# Side-chain swaps in a minibinder against a type III secretion chaperone

The target is a CesD/SycD/LcrH family chaperone from a type III secretion system of Pseudomonadota; the sequence used may be just one domain of it. Its site is mostly helical, with nonpolar patches and charged residues alongside them.

Target sequence: MSQTTPRDLSGDIAEVVDFVADGGTLAQVLHIDAKEMEAVYAMAYGYYRQARWQEALKAFTFLVAHDQWEKRYLVGRAACLQMLKQYDAALKAYGLAYVLDATDVDVLLHMAECLIGQGKKEEALGLLESVGELAEGKPQFTGQALRAKAMAALLVS

The binder has 66 residues and meets the site with two helices.

Starting binder sequence: NLIYLQYAQALYEASQDLYDLIEDYIEEEEDDDDDDEEAEENKEYLEELKEIQQEVMDKIIEFLSQ

Backbone model:
Amino acid sequence: MSQTTPRDLSGDIAEVVDFVADGGTLAQVLHIDAKEMEAVYAMAYGYYRQARWQEALKAFTFLVAHDQWEKRYLVGRAACLQMLKQYDAALKAYGLAYVLDATDVDVLLHMAECLIGQGKKEEALGLLESVGELAEGKPQFTGQALRAKAMAALLVS
Amino acid sequence: NLIYLQYAQALYEASQDLYDLIEDYIEEEEDDDDDDEEAEENKEYLEELKEIQQEVMDKIIEFLSQ
């Protein structure tokens, strides 16, 4: 019968794999605290702002691997993949982020951008229509709805 | 068994990538060390993480050598 939480990798890789598969995080196993994770996030964001997409991607990939439940890490990784024009991978990462927070309408806009980048005009238009429908009657999403309309207008022009 | 090996290899690569990334990052930021207390704190956290990644890589090598 396995322990509830392995405390490091020195003992048993199989226990770590099982713990993470059950929803635990590698940061918990390695005792990486929030301050350390935030330092990596700051580094990743800094690289992203400098348009150093590959460096940022490596840092965000570390973050996702060590806390798979943090939406910010998934969005950061997806954004790097998008800027590197790896659209299939970006869409998968944005999709996971949306599963974690279905109120994040901005993620849908990012996914539409990826579809446009792939030349999938009709799929992008469908997603942009969904943004408009989700935003209907909800003032907090007015900006996203306006952006979705602008993007859709450009596709059909 | 194959799943564990694949996980160990992926973790090794991620740890090596982060280790190297931190080394480069700290070198690039050396000019600003004395002027920004918050950046200095982040460098300290990143140095600690770098050492953790070395420990992870050492343990994975030990696992793979069995």

All structures and binding outcomes here come from computational prediction, and none is measured. Each mutant carries one or more swaps in the binder and is compared with the template, the best design so far. The starting binder is the first template.

## Leu11→Phe

Problem: Could Leu11→Phe boost binding to the target?

Solution: No, it is predicted to reduce binding. Binder Leu11, in helix 1, rests against target Leu26, and phenylalanine does too. Nearby, binder Tyr7 loses target Val16, while binder Tyr4 gains a hydrogen bond to target Asp18. The bulkier ring may shift how this end of the helix sits. The template keeps Leu11.

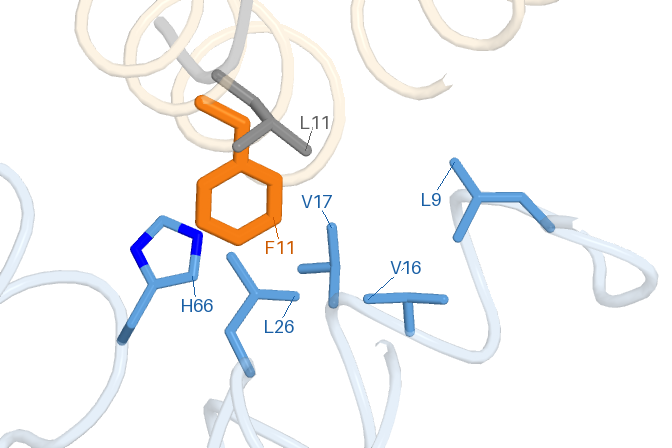
Leu11→Phe is shown near target Val16, Val17 and Leu26, with the old side chain gray, the new one orange and target residues blue. Each close-up shows one of several predicted models, with close polar atoms joined by dashes; some don't hold up in repeat predictions, and the text doesn't count them.

## Leu18→Arg

Problem: Is Leu18→Arg a gain or a loss for binding?

Solution: A large predicted loss. Binder Leu18, in helix 1, nestles against target Val40 and Phe62. The mutant cannot be placed reliably on the target, so its contacts are unknown. Burying a charge against these nonpolar residues is probably costly, because arginine would give up water and get little in return. The swap is dropped.

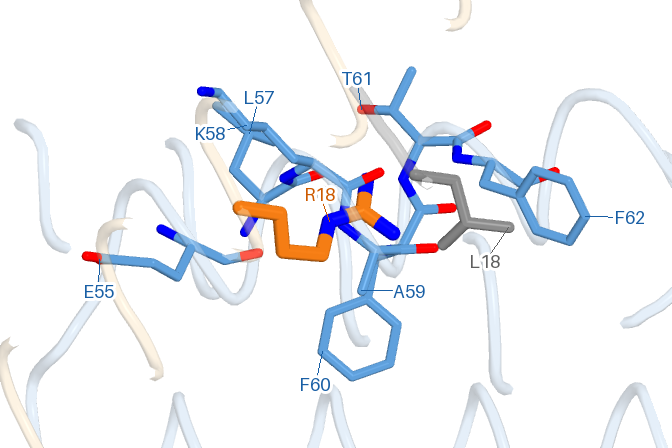
Leu18→Arg is laid onto the template's pose near target Lys58, Ala59, Thr61 and Phe62.

## Leu11→Ala, Glu28→Leu and Phe63→Glu

Problem: How do Leu11→Ala, Glu28→Leu and Phe63→Glu change affinity?

Solution: They are predicted to lower it sharply. In helix 1, Ala11 no longer reaches target Leu26, Leu28 cannot keep the salt bridge to target Arg52, and Tyr7 loses target Val16. In helix 2, Glu63 still meets target Ile13 but also lies against target Asp12, another acid. Lost nonpolar packing is a plausible cause, though no single swap can be blamed. The template stands.

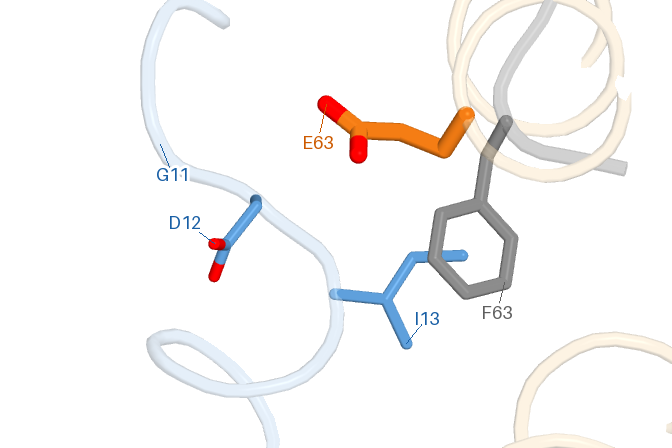
Phe63→Glu is shown with target Gly11, Asp12 and Ile13.

## Asp17→Ser

Problem: Does the Asp17→Ser mutant bind less well than the template?

Solution: No, it is expected to bind about as well. Binder Asp17, in helix 1, leans on target Lys58, which serine only grazes. Binder Leu11 also loses target Leu26, and binder Tyr45 loses target Ala39. These contacts seem dispensable here, but with no gain the template stays.

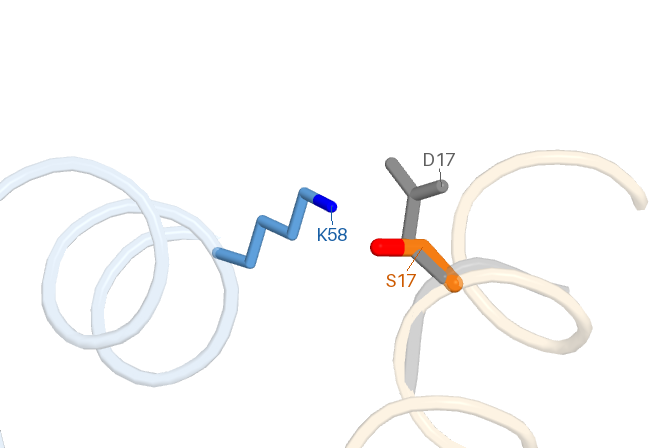
Asp17→Ser is shown beside target Lys58.

## Tyr4→Asn, Leu21→Val and Tyr45→Gly

Problem: Is binding increased, decreased or unchanged by Tyr4→Asn, Leu21→Val and Tyr45→Gly?

Solution: Decreased, as modelled. Binder position 4 keeps target Ala14 but trades target Val17 for Ile13. Binder Val21, in helix 1, retains target Met43 and Tyr47, but exchanges target Glu55 and Ala59 for Lys58. In helix 2, Tyr45 covers target Lys35, Glu36 and Ala39, whereas glycine merely brushes that glutamate. Every swap shrinks a side chain, so the fit may loosen in several places. None is kept.

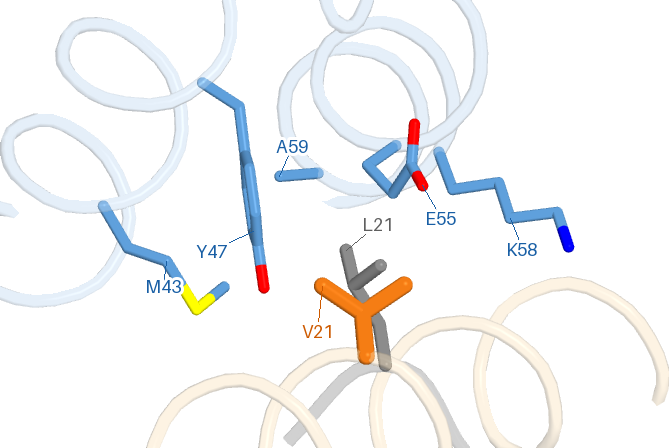
Leu21→Val is shown among target Met43, Tyr47, Glu55, Lys58 and Ala59.

## Tyr7→Met, Tyr45→Lys and Glu48→Arg

Problem: Could Tyr7→Met, Tyr45→Lys and Glu48→Arg strengthen binding?

Solution: No, they are predicted to weaken it. Binder Met7 keeps target Val17 but loses Val16, and binder Lys45 keeps target Lys35 and Glu36 but loses Ala39. Binder Arg48, in helix 2, replaces a like-charge pairing with a salt bridge to target Glu36. That looks attractive, yet a new salt bridge does not guarantee a better mutant. The template is unchanged.

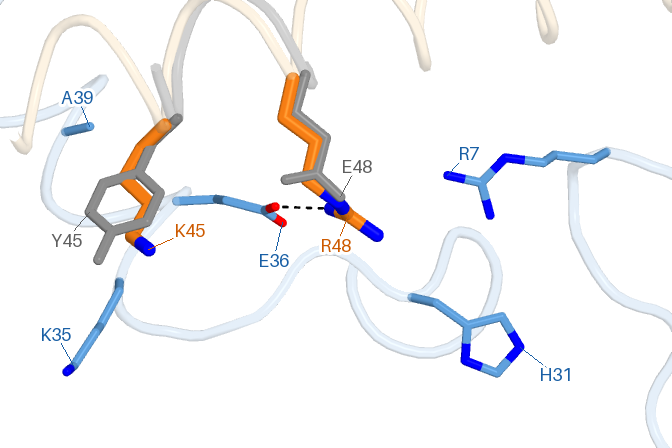
Tyr45→Lys and Glu48→Arg are shown near target Lys35, Glu36 and Ala39.

## Tyr7→Phe, Tyr45→Arg and Lys59→Gly

Problem: Would you call Tyr7→Phe, Tyr45→Arg and Lys59→Gly a gain or a loss?

Solution: Seemingly neither; the prediction is a wash. Binder Phe7 holds target Val16 and Val17 and adds Leu26. Binder Arg45 preserves the tyrosine's contacts but puts positive charge beside target Lys35. In helix 2, Gly59 nearly lets go of target Leu9, while Phe63 picks up target Ser10. Small gains and losses may cancel, and the template stays.

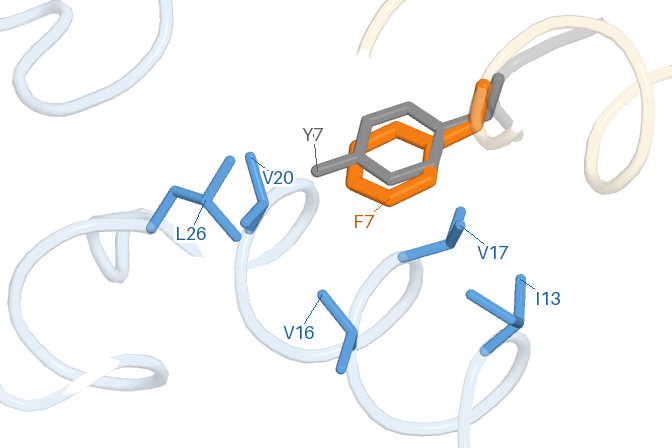
Tyr7→Phe is shown with target Val16, Val17, Val20 and Leu26.

## Asp17→Glu, Leu21→Arg and Glu48→His

Problem: What do Asp17→Glu, Leu21→Arg and Glu48→His do to affinity?

Solution: Computed affinity falls steeply, and no trustworthy bound arrangement emerges. In the template, Asp17 meets target Lys58, Glu48 lies near target Glu36, and Leu21 fits among target Met43, Tyr47, Glu55 and Ala59. A long, charged arginine in that largely nonpolar pocket is the likeliest problem, although it is not tested alone. All three swaps are dropped.

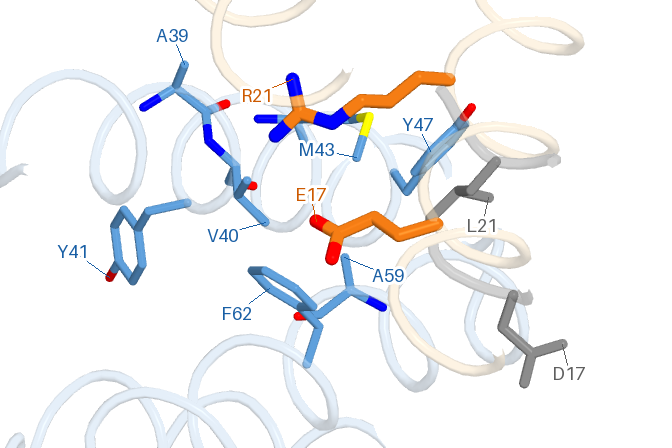
Leu21→Arg and Asp17→Glu are laid onto the template's pose near target Met43, Tyr47, Ala59 and Phe62.

## Ile52→Lys

Problem: Does the Ile52→Lys mutant bind less well than the template?

Solution: No, it is predicted to bind better. Binder Ile52, in helix 2, only skims target Leu30 and Ile32. Lysine lies along target Glu36, forms a salt bridge with it, and hydrogen-bonds to the backbone of target His31, although binder Tyr45 loses target Ala39. The long, charged side chain apparently reaches polar partners that isoleucine cannot use. This mutant becomes the template.

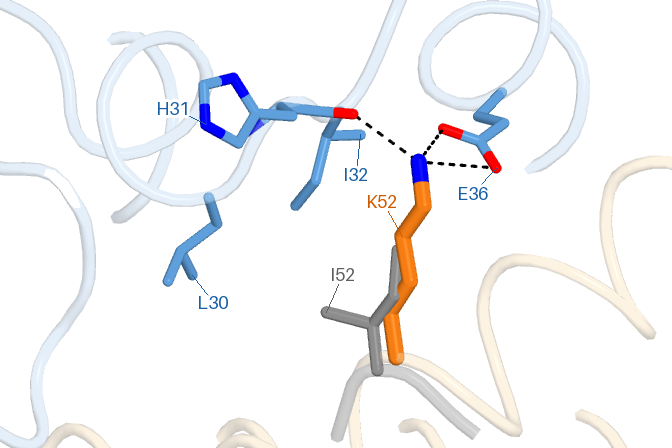
Ile52→Lys is shown with target Leu30, His31, Ile32 and Glu36.

## Leu21→Phe, Glu28→Asp and Val56→Ala

Problem: Do Leu21→Phe, Glu28→Asp and Val56→Ala leave binding increased, decreased or unchanged?

Solution: Greatly decreased in the prediction, with the binder's placement too uncertain to read contacts. Phenylalanine may crowd the pocket at target Met43 and Tyr47, aspartate may fall short of target Arg52, and alanine may give up the packing of helix 2 against target Leu9 and Leu30. These effects cannot be separated. The template stands.

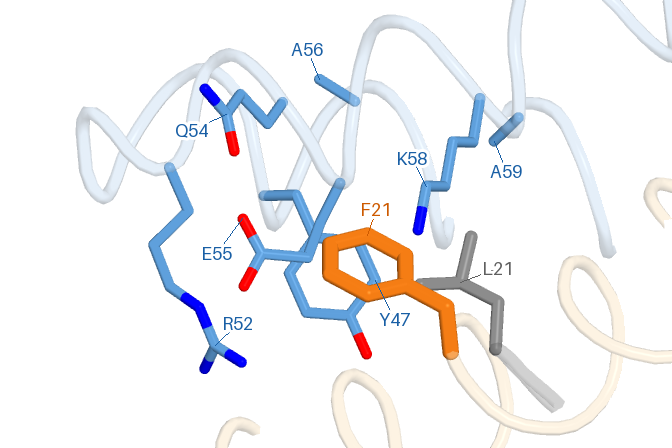
Leu21→Phe is laid onto the template's pose near target Tyr47, Glu55, Lys58 and Ala59.

## Tyr7→Leu

Problem: Could Tyr7→Leu boost binding?

Solution: No, predicted binding stays about level. Binder Tyr7 lies across target Val16 and Val17, while leucine keeps only a faint touch on the latter. An aromatic ring therefore seems optional here. The template retains Tyr7.

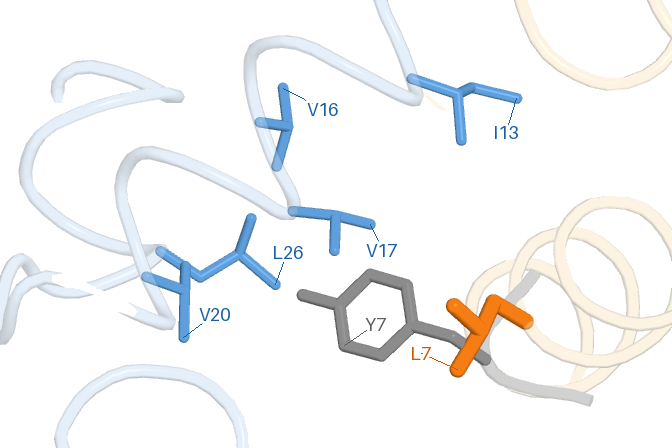
Tyr7→Leu is shown near target Ile13, Val16, Val17 and Leu26.

## Tyr7→Ile, Tyr45→Glu and Leu46→Met

Problem: Is the mutant with Tyr7→Ile, Tyr45→Glu and Leu46→Met a gain or a loss?

Solution: A heavy loss, as computed. Binder Ile7 keeps only target Val17. Binder Glu45 replaces a hydrogen bond to target Lys35 with a salt bridge, but sits near acidic target Asp33 and Glu36. Binder Met46 holds target Ala39 and Val40 and extends to Met43. Meanwhile binder Ile22, Tyr25 and Asn42 lose target Met43, Tyr47 and Ala39, respectively. Charge repulsion and disturbed central packing may both contribute. The swaps are discarded.

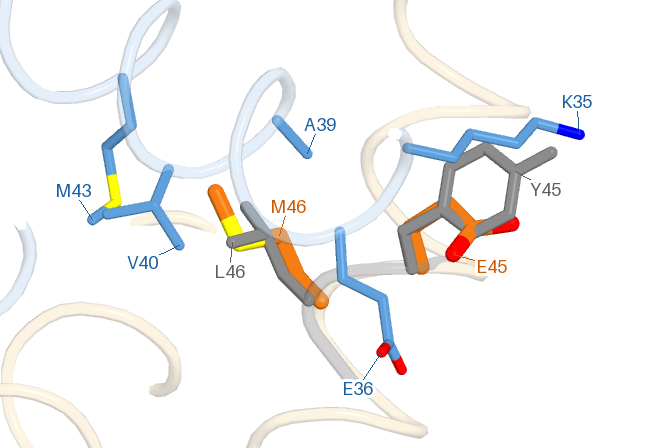
Tyr45→Glu and Leu46→Met are shown with target Lys35, Glu36, Ala39, Val40 and Met43.

## Glu28→Lys, Leu49→Met and Glu62→Leu

Problem: How do Glu28→Lys, Leu49→Met and Glu62→Leu change affinity?

Solution: They leave modelled affinity about the same. Binder Lys28 turns the salt bridge with target Arg52 into a like-charge pairing. Binder Met49, in helix 2, keeps target Ile32 and Phe62 and adds Glu36 and Val40. Binder position 62 gives up a marginal contact with target Ser10. Elsewhere, target Met43 passes from binder Leu21 to binder Leu46. Extra packing may offset the lost bridge, or neither may matter much. The template stays.

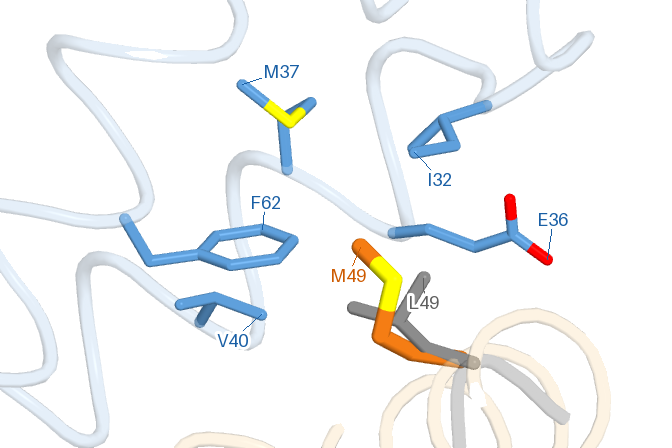
Leu49→Met is shown among target Ile32, Glu36, Val40 and Phe62.

## Leu18→Pro, Ile22→Glu and Gln53→His

Problem: Does the mutant with Leu18→Pro, Ile22→Glu and Gln53→His bind less well than the template?

Solution: Yes, far less well by prediction, and it yields no dependable complex. In the template, Leu18 and Gln53 meet target Phe62 from different helices, and Ile22 rests on target Met43. Proline tends to break helices, and glutamate would bring charge to a nonpolar contact. Either could explain the result, and histidine's share is unknown. None carries forward.

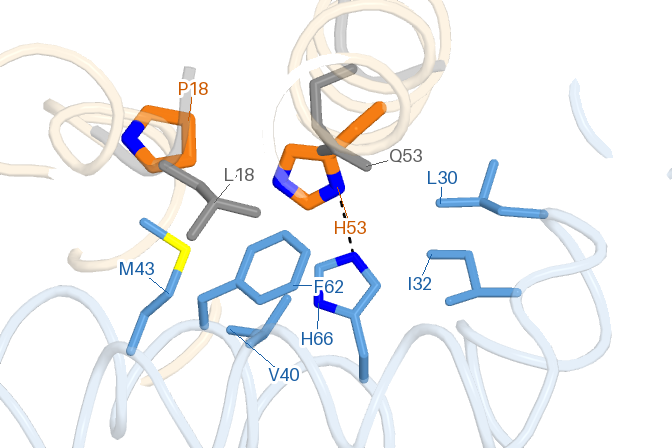
Gln53→His and Leu18→Pro are shown near target Ile32, Val40, Met43 and Phe62.

## Leu5→Ile, Ala14→Leu and Tyr45→Lys

Problem: How would you classify binding after Leu5→Ile, Ala14→Leu and Tyr45→Lys: increased, decreased or unchanged?

Solution: Increased, according to the prediction. Binder position 5 makes no lasting target contact before or after. In helix 1, Ala14 hardly reaches target Phe62, whereas the larger Leu14 settles on target Thr61. Binder Lys45 gives up the hydrogen bond to target Lys35, stays against that residue and target Glu36, and forms a salt bridge with target Asp33. Binder Glu41 also gains a salt bridge to target Lys35.

Both added packing and charge pairing may help. Lys45 also appears in an earlier mutant that fares worse, so it cannot take the credit alone. This mutant becomes the template.

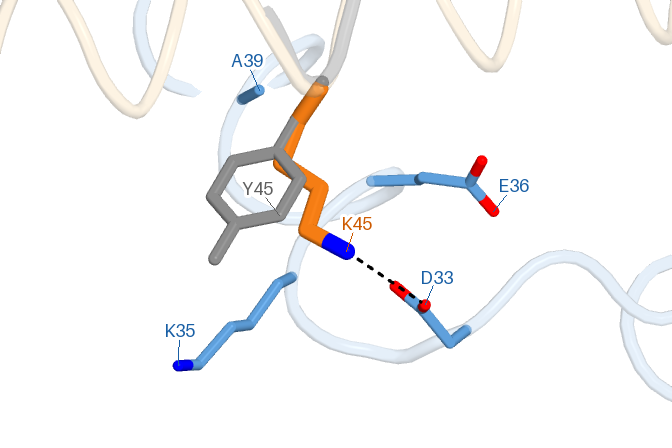
Tyr45→Lys is shown with target Asp33, Lys35, Glu36 and Ala39.

## Phe63→Tyr

Problem: Could Phe63→Tyr tighten binding?

Solution: No, binding is expected to stay about level. Either ring sits on target Ile13, and the added hydroxyl finds no evident partner. The distant salt bridge between binder Glu41 and target Lys35 disappears, which the local contacts do not explain. The template keeps Phe63.

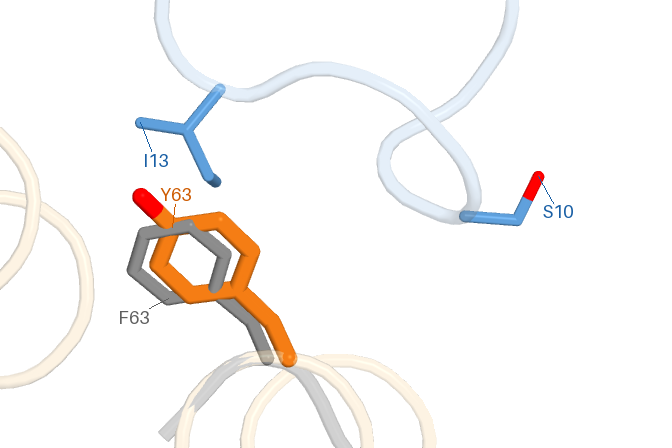
Phe63→Tyr is shown beside target Ser10 and Ile13.

## The final design

The best design carries Leu5→Ile, Ala14→Leu, Tyr45→Lys and Ile52→Lys. It is predicted to bind better than the starting binder, and its interface is modelled with confidence.

Final binder sequence: NLIYIQYAQALYELSQDLYDLIEDYIEEEEDDDDDDEEAEENKEKLEELKEKQQEVMDKIIEFLSQ

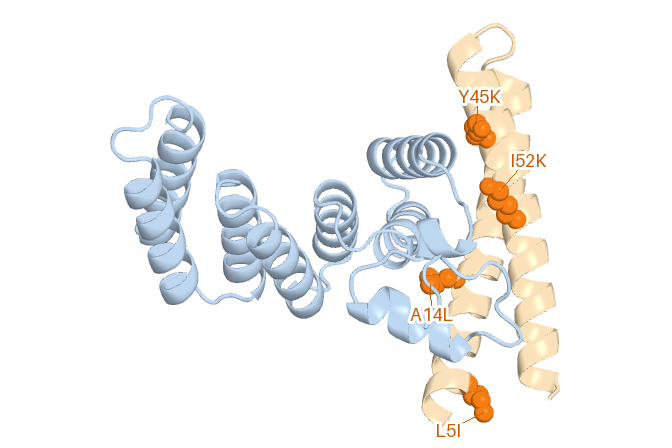
The final complex is shown with the target pale blue, the binder pale orange and the side chains that differ from the start as orange spheres.

## What this target wants from a binder

The predictions favor a nonpolar center of medium-sized side chains. Binder Leu18 covers target Val40 and Phe62, and binder Leu21 fills the pocket at target Met43 and Tyr47, supported by binder Ile22, Tyr25, Leu46 and Leu49. Leucine is preferred to phenylalanine at binder position 11, and binder Leu14 belongs to a favored combination.

Beside acidic target Asp33 and Glu36, the predictions favor well-placed lysines. The clearest case is binder Lys52, which is tested alone; binder Lys45 appears only alongside other swaps. Binder positions 7, 17 and 63 have some freedom, accepting leucine, serine and tyrosine, respectively, and the salt bridge from binder Glu28 appears dispensable in at least one combination.

The predictions argue most directly against arginine at binder position 18. Combined swaps also suggest avoiding, in the binder, proline at 18, changes of size or charge at 21, and glutamate at 22, 45 or 63.